# Nanobody variants against a Cetobacterium NifB/NifX family protein

The target, a NifB/NifX family molybdenum-iron cluster-binding protein from Cetobacterium sp.: MKSLRIACPTNDGIILDSQFYGCKNFKVFVVENNKLVDTYLLTPPVYEHGKMPEFLVAEKINIVISGPIGEATLNFLKQHKVELFYGLEGVMVDLIRLYLIHDLKSIGEPYNHKNYKEYIK

The starting nanobody: EVQLVESGGGVVQPGGSLRLSCAASGFIDDLDDLYWYRQAAGIERELIASIILGDLTEYVDSVKGRFTISRDNSENTMYLQMNSLRAEDTGLYYCAKRPPNGDKRVPREDEKFYWGQGTLVTVSS

Predicted complex (target, then binder):
Amino acid sequence: MKSLRIACPTNDGIILDSQFYGCKNFKVFVVENNKLVDTYLLTPPVYEHGKMPEFLVAEKINIVISGPIGEATLNFLKQHKVELFYGLEGVMVDLIRLYLIHDLKSIGEPYNHKNYKEYIK
Amino acid sequence: EVQLVESGGGVVQPGGSLRLSCAASGFIDDLDDLYWYRQAAGIERELIASIILGDLTEYVDSVKGRFTISRDNSENTMYLQMNSLRAEDTGLYYCAKRPPNGDKRVPREDEKFYWGQGTLVTVSS
């Protein structure tokens, strides 16, 4: 009876937003016994750049699916036992389907202080 | 090519009910994700109801408890039952469907939606 909360950044409730730190909302998919049982939206604090990972931990998120991500955010989430799938894009429901069949994989590498401007707008 | 045709719109008084239908020229598969959107004048389309991952229904807060999305795959039709209608529900209502991306290991943003032409709902006294 383990309930898992999977958070995906989005602006429209359908498409995964490529901007983890600037997204309008997180759509949370609630999975119990490997089945989707609920969804809800979280609205992050507006001026909370650098605070987004803390917000997700406080909301008891277990898994994050995102586009490009920074090394610092990856390390923070890992330290708090939040699993992260990064470098992804597309329709969030398709990503959840891949997760449920254990076929979801991160793509590419986290960005760092040298190259972050290529990824963040 | 799949075509979706909405029907059932009209003029209704506040507190009234309407049932919208969306007929598909092709099949509605159990795995399709199904949607209703609405568009008020001068505003972008908004998603109001969905069926995803086969059977989970979702609603935006403004319609939750008043609207019910459903489907009848044997009739290739999806429905939106709208109860307790309000003036702010006035708009053009669209159905849409999206087959899941079963052929790709990494989903893509360019996944195709199939859209209807819309049916007009006017709620006025």
């Amino acid at each position: 009876m383990k309930s898992l909360r999977i958070a995906c950044p989005t602006n429209d409730g359908i498409i995964l937003d490529s901007q983890f730190y600037g997204c309008k909302n997180f759509k949370v998919f609630v999975v119990e016994n490997n089945k989707l049982v609920d969804t809800y939206l979280l609205t992050p604090p507006v001026y909370e750049h650098g605070k987004m990972p803390e917000f997700l931990v406080a909301e008891k998120i277990n898994i994050v699916i995102s586009g490009p991500i920074g090394e610092a955010t990856l390390n923070f989430l890992k330290q708090h036992k939040v699993e992260l799938f990064y470098g992804l894009e597309g329709v969030m429901v398709d990503l959840i389907r891949l997760y449920l069949i254990h076929d979801l994989k991160s793509i590419g590498e986290p960005y760092n202080h040298k190259n972050y401007k290529e990824y963040i707008k | 090519e799949v075509q979706l045709v909405e029907s059932g719109g009209g003029v209704v008084q506040p507190g009234g009910s309407l049932r919208l239908s969306c007929a598909a020229s092709g099949f509605i598969d159990d795995l399709d994700d199904l949607y209703w959107y609405r568009q008020a004048a001068g505003i972008e389309r908004e998603l109001i109801a969905s069926i995803i991952l086969g059977d989970l229904t979702e609603y935006v807060d403004s319609v939750k408890g008043r609207f019910t999305i459903s489907r009848d795959n044997s009739e290739n039709t999806m429905y939106l039952q709208m109860n307790s209608l309000r003036a702010e529900d006035t708009g053009l209502y669209y159905c849409a469907k999206r087959p899941p991306n079963g052929d790709k290991r990494v989903p893509r943003e360019d996944e195709k939606f199939y859209w209807g032409q819309g049916t007009l709902v006017t709620v006025s006294s």

The site centres on the target helix that begins at Val93, with a neighbouring strand and loops. The binder's CDR2 sets Ile52 and Leu53 against target Leu36 and Val93, while binder Asp33, Glu58 and Arg98 form salt bridges with target Arg97, Lys27 and Asp94, respectively.

Every structure and binding outcome here is a computational prediction rather than a measurement. Numbering is sequential along each chain and follows no antibody scheme. All substitutions are in the binder, and each mutant is built on and compared with the baseline, the best design so far.

1. R105L replaces a CDR3 arginine that only grazes target Leu98, Asp103 and Lys105. Predicted binding is about the same, and the baseline stands. The leucine settles against target Leu95 and Leu98, but this added hydrophobic contact brings no evident benefit.

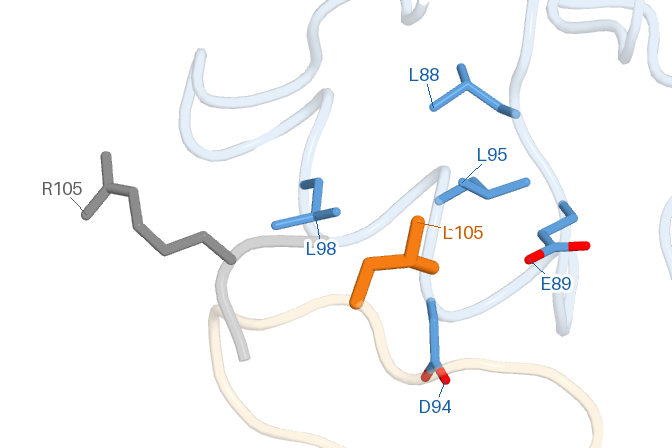
R105L near target Leu88, Glu89, Asp94, Leu95 and Leu98, with the old binder laid onto the new pose and the old side chain gray, the new one orange and target residues blue. Throughout, dashed lines are the polar contacts of just the one model drawn; some don't hold up in repeat predictions, and the text doesn't count them.

2. R98Y and R108L remove two CDR3 charges. Binder Arg98 lies on target Val91 and pairs with Asp94, close to the like charge of Arg97; binder Arg108 just brushes target Glu89 and Gly90. The mutant is predicted to bind worse. It has no reliable pose, so loss of the salt bridge is only a plausible cause.

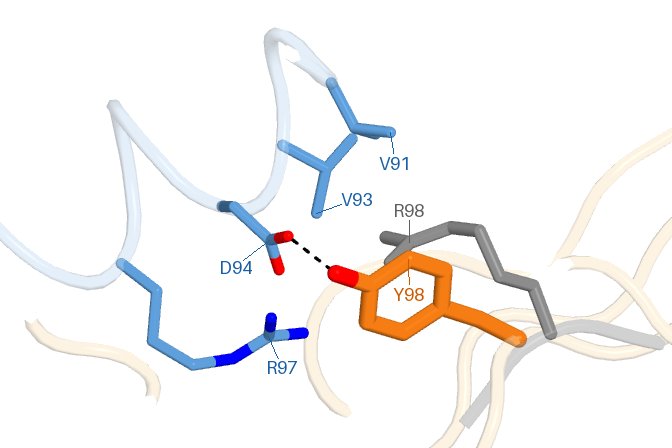
R98Y beside target Val91, Val93, Asp94 and Arg97.

3. L31I alters a CDR1 residue whose backbone hydrogen-bonds to target Arg97, and E109D shortens a CDR3 residue with no lasting target contact. Expected affinity hardly moves, and neither is kept. Binder Ile31 only skims target Arg97 and binder Asp109 stays free, suggesting that both positions tolerate conservative changes.

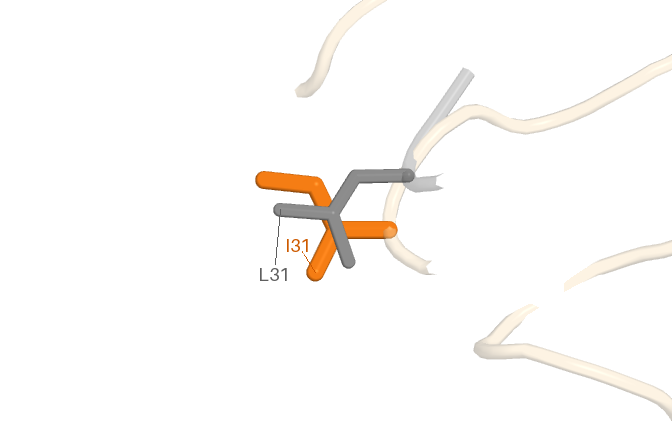
L31I, with no target residue near enough to be drawn.

4. E58D is paired with F113Y. In CDR2, Glu58 forms a salt bridge with target Lys27 and both touches and hydrogen-bonds to Thr39; Phe113 in CDR3 has no steady partner. By the model, this mutant is less likely to bind, and its placement is uncertain. Aspartate keeps the charge but may be too short to reach both partners, although F113Y could also contribute.

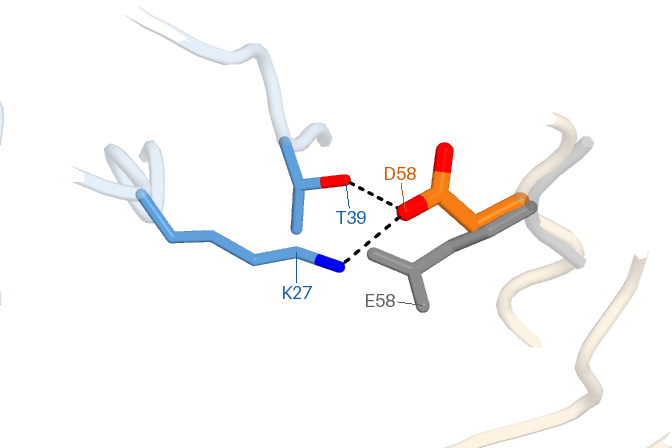
E58D with target Lys27 and Thr39.

5. L56V trims a CDR2 leucine lying along target Leu36, Val37 and Asp38, while E111I replaces a CDR3 glutamate near target Asp94. The modelled interface improves, and both enter the baseline. Binder Val56 retains only target Leu36, binder Ile111 meets target Ile15 and Val91, and binder Asn101 loses its backbone hydrogen bond to target Asp94. Exchanging charge repulsion for hydrophobic contact is the likeliest benefit, though neither substitution is tested alone.

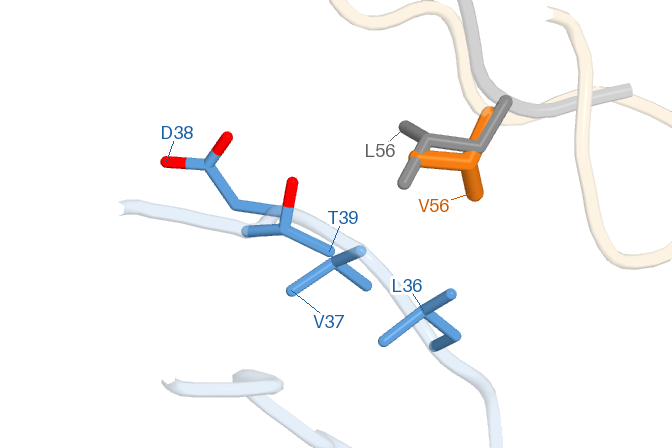
L56V alongside target Leu36, Val37, Asp38 and Thr39.

6. I52Y enlarges the CDR2 residue resting on target Leu36 and Val93, and R98V removes the arginine that engages target Val91 and Asp94. Together they are expected to reduce affinity sharply. No dependable pose emerges. The tyrosine may crowd a snug patch, and valine cannot form the salt bridge, but their effects cannot be separated.

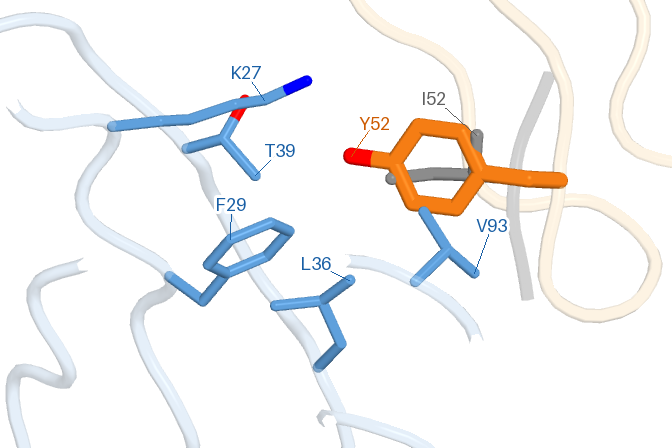
I52Y among target Lys27, Phe29, Leu36, Thr39 and Val93.

7. N101S shortens a CDR3 residue that now makes only glancing contact with target Asp94. This is predicted to improve binding, and the mutant becomes the baseline. Binder Ser101 recovers the backbone hydrogen bond to Asp94. Nearby, binder Lys104 gains contact with target Leu88 and hydrogen bonds to the backbones of target Glu89 and Asp103, so serine probably helps this whole stretch of loop to settle.

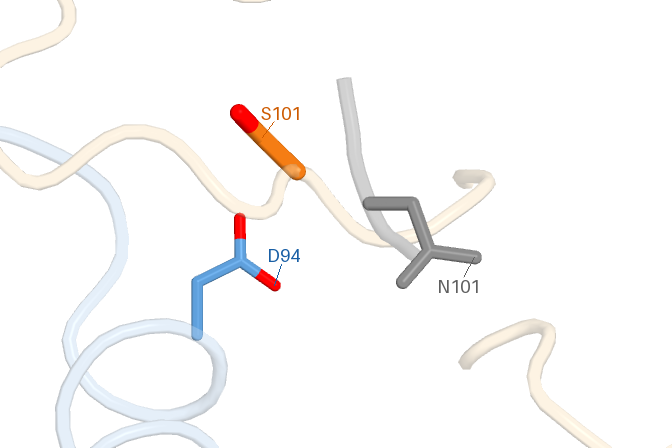
N101S next to target Asp94.

8. Y35M replaces a CDR1 tyrosine that scarcely reaches target Ile14. Predicted affinity is essentially unchanged, so the tyrosine stays. Methionine finds no steady partner. Binder Asp33 loses its salt bridge to target Arg97 but also its unfavourable proximity to Asp94, changes that may offset each other.

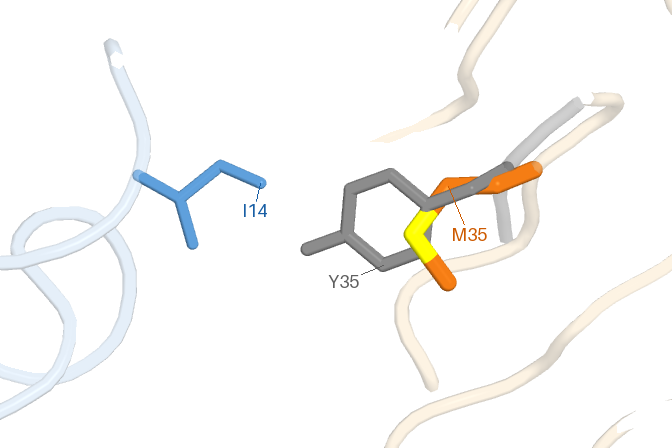
Y35M near target Ile14.

9. R98Y and S101V change two partners of target Asp94, which the arginine holds by a salt bridge and the serine by a backbone hydrogen bond. The modelled interface deteriorates. Binder Tyr98 still covers target Val91 and hydrogen-bonds to Asp94, but binder Val101 hardly reaches that aspartate, and binder Lys104 loses contacts with target Leu88, Glu89 and Asp103. Either substitution might have unsettled the loop.

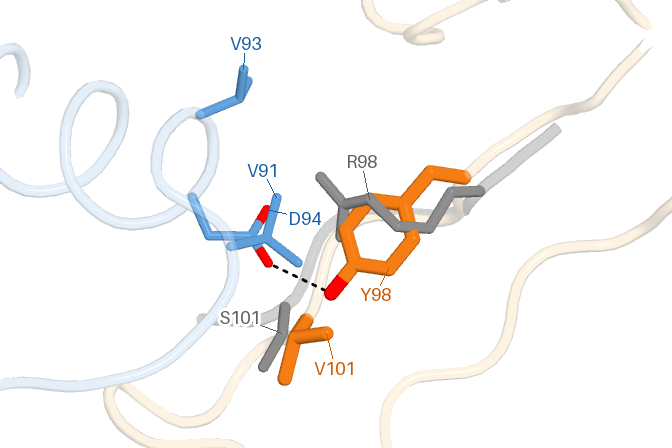
R98Y and S101V with target Val91, Val93 and Asp94.

10. S101V alone replaces the serine whose backbone bonds to target Asp94. It is predicted to impair binding. That bond disappears, and binder Lys104 again lets go of target Leu88 and Glu89, suggesting that valine changes how the loop lies. Since S101V could account for the preceding result by itself, the cost of R98Y there remains unclear.

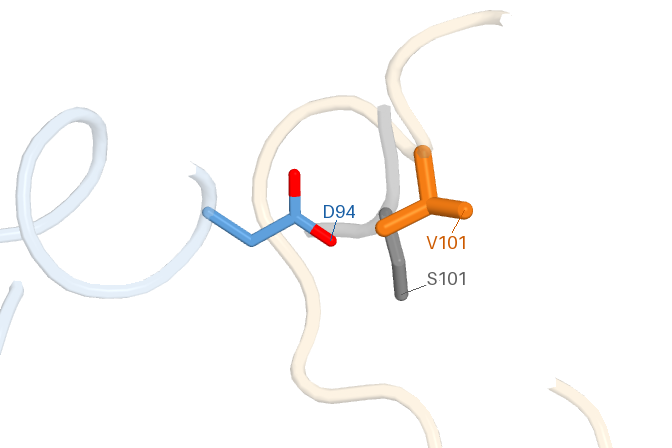
S101V beside target Asp94.

11. R98F removes the salt bridge to target Asp94, and R105G deletes a side chain that by now touches target Ile107 and pairs with Glu89. The model makes this mutant far less likely to bind. Binder Phe98 contacts target Ile14 and Val91, binder Gly105 offers almost nothing, and binder Ser101 loses its hydrogen bond. Aromatic packing apparently cannot make up for leaving both target carboxylates without their arginines, and glycine may also loosen the loop.

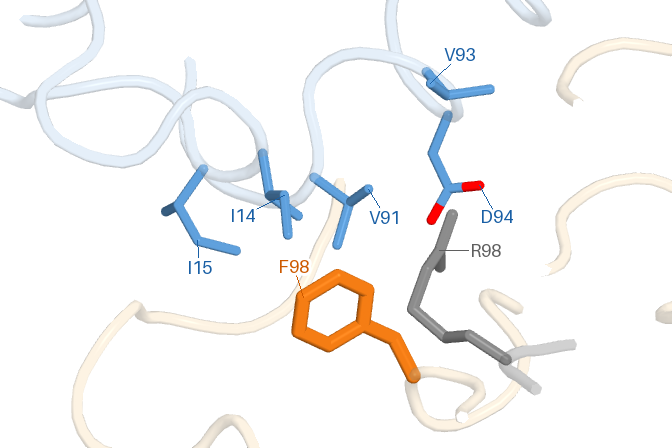
R98F among target Ile14, Ile15, Val91, Val93 and Asp94.

12. G102L and K104P both fall in CDR3. The glycine lightly touches target Leu98; the lysine lies against target Leu88, Leu104 and Ile107 and bonds to Glu89 and Asp103. The pair is expected to enhance affinity and joins the baseline. Binder Leu102 covers target Leu98 and Ile101, while binder Pro104 meets target Leu98 and Ile107 and keeps the backbone bond to Glu89. Binder Leu53 also reaches target Leu100. Burying more of the helix, perhaps with a stiffer loop, seems to outweigh the lysine's lost salt bridge, though the credit belongs to the pair.

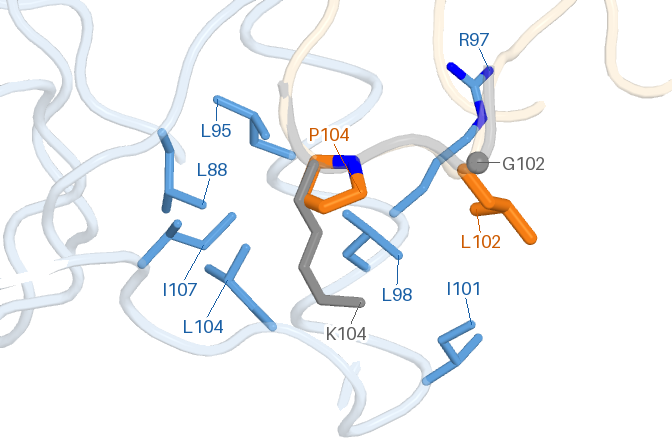
K104P and G102L with target Leu88, Leu95, Arg97, Leu98, Ile101, Leu104 and Ile107.

13. D33G removes the CDR1 carboxylate that pairs with target Arg97 near Asp94, and P107H replaces a CDR3 proline just grazing target Glu89. The mutant is predicted to bind much worse. Neither new residue holds a contact, and binder Leu31 and Leu53 also lose their interactions with target Arg97. The network around that arginine seems to unravel, although losing the proline could matter too.

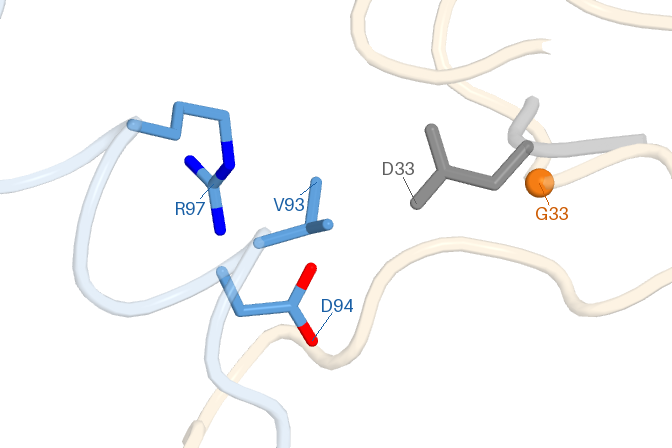
D33G near target Val93, Asp94 and Arg97.

14. L53I shifts the branch point of a CDR2 side chain nestled among target Leu36, Val93, Ile96, Arg97 and Leu100. The modelled interface is about as good as before, and leucine is retained. Isoleucine reaches all the same residues, so hydrophobic bulk probably matters more here than exact shape.

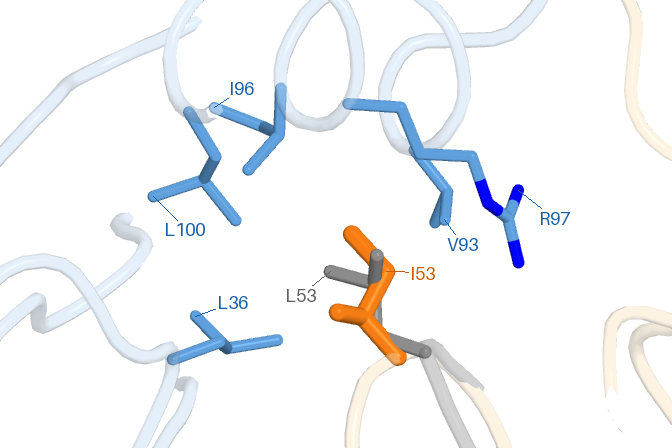
L53I among target Leu36, Val93, Ile96, Arg97 and Leu100.

15. S101R and V106L enlarge CDR3 residues whose backbones hydrogen-bond to target Asp94 and Glu89, respectively. These changes are predicted to impair binding severely. Both bonds vanish, and binder Leu102 comes away from target Leu98 and Ile101. The arginine forms no salt bridge despite the nearby aspartate; extra bulk at either position may displace the loop.

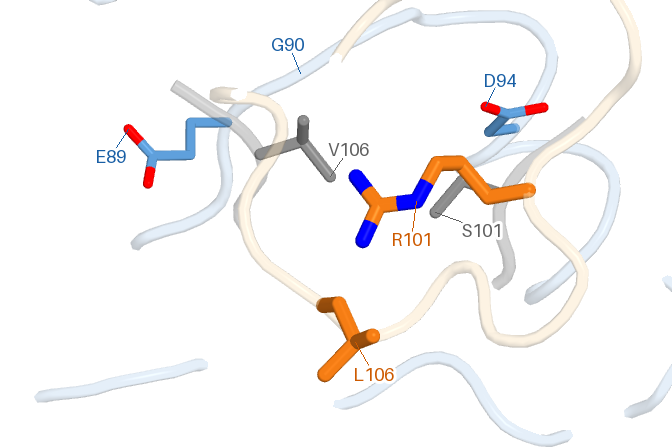
S101R and V106L with target Glu89, Gly90 and Asp94.

16. S101T adds a methyl group to the serine at target Asp94, and D110A neutralizes a CDR3 residue with no persistent contact. Expected affinity stays level, and the baseline is unchanged. Binder Thr101 preserves the backbone bond, Ala110 remains free, and Leu102 trades target Ile101 for Arg97. Threonine is close to valine in shape, so its tolerance hints that a hydroxyl helps, although the two are tested on different baselines.

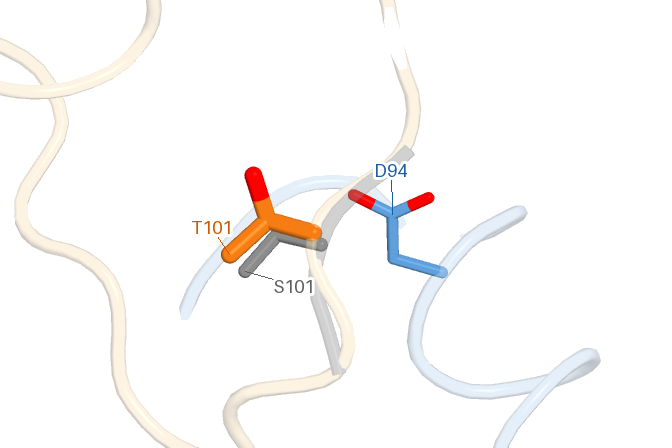
S101T next to target Asp94.

17. L53T puts a smaller, polar residue into the patch spanning target Leu36, Val93, Ile96, Arg97 and Leu100, while S101L replaces the serine bonded to target Asp94. The combination is expected to reduce affinity. Binder Thr53 reaches only target Leu36 and Val93. Binder Leu101 keeps the backbone bond, but binder Leu102 loses target Ile101 and binder Arg105 loses its salt bridge to target Glu89. Thinner CDR2 packing and a disturbed CDR3 are both plausible causes.

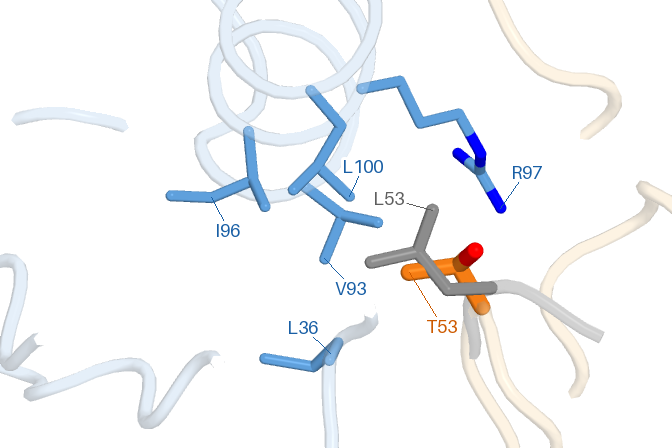
L53T with target Leu36, Val93, Ile96, Arg97 and Leu100.

The best design overall is mutant 12, which carries L56V, N101S, G102L, K104P and E111I and is predicted to bind far better than the start, with a confidently modelled interface.

Its sequence: EVQLVESGGGVVQPGGSLRLSCAASGFIDDLDDLYWYRQAAGIERELIASIILGDVTEYVDSVKGRFTISRDNSENTMYLQMNSLRAEDTGLYYCAKRPPSLDPRVPREDIKFYWGQGTLVTVSS

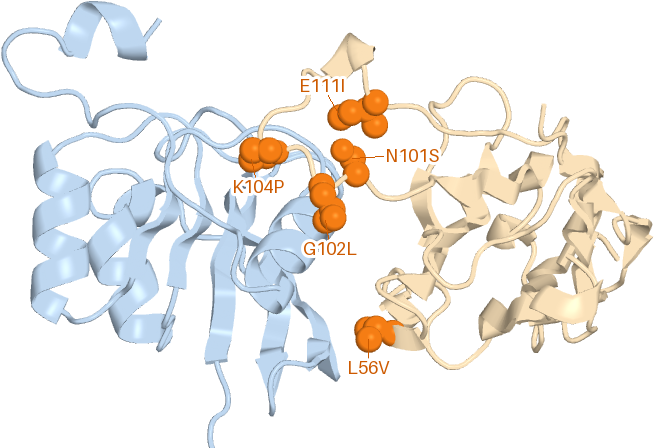
The whole final complex, with the target pale blue, the binder pale orange and the side chains that differ from the start as orange spheres.

Against this target, the predictions favour hydrophobic cover along the helix and its flanks. In CDR2, that means Ile52 and a leucine or isoleucine at 53 over target Leu36 and Val93. In CDR3, it means Leu102 with Pro104 around target Leu98, and a nonpolar residue at 111, in place of an acid, against target Ile15 and Val91.

They also favour keeping the charge pairs: binder Asp33, Glu58, Arg98 and Arg105 with target Arg97, Lys27, Asp94 and Glu89, respectively. The evidence for these comes from double mutants, and binder Arg105 appears replaceable before it pairs with Glu89. Binder position 101 does best with a small hydroxyl side chain, serine or threonine, in a loop whose backbone bonds to target Asp94 and, through binder residues 104 and 106, to target Glu89.

The clearest thing to avoid is valine at binder position 101. With less certainty about each individual substitution, the predictions also disfavour bulky residues at 101 and 106, an aromatic at 52, a small polar residue at 53, and shortening or removing the side chains that make those charge pairs.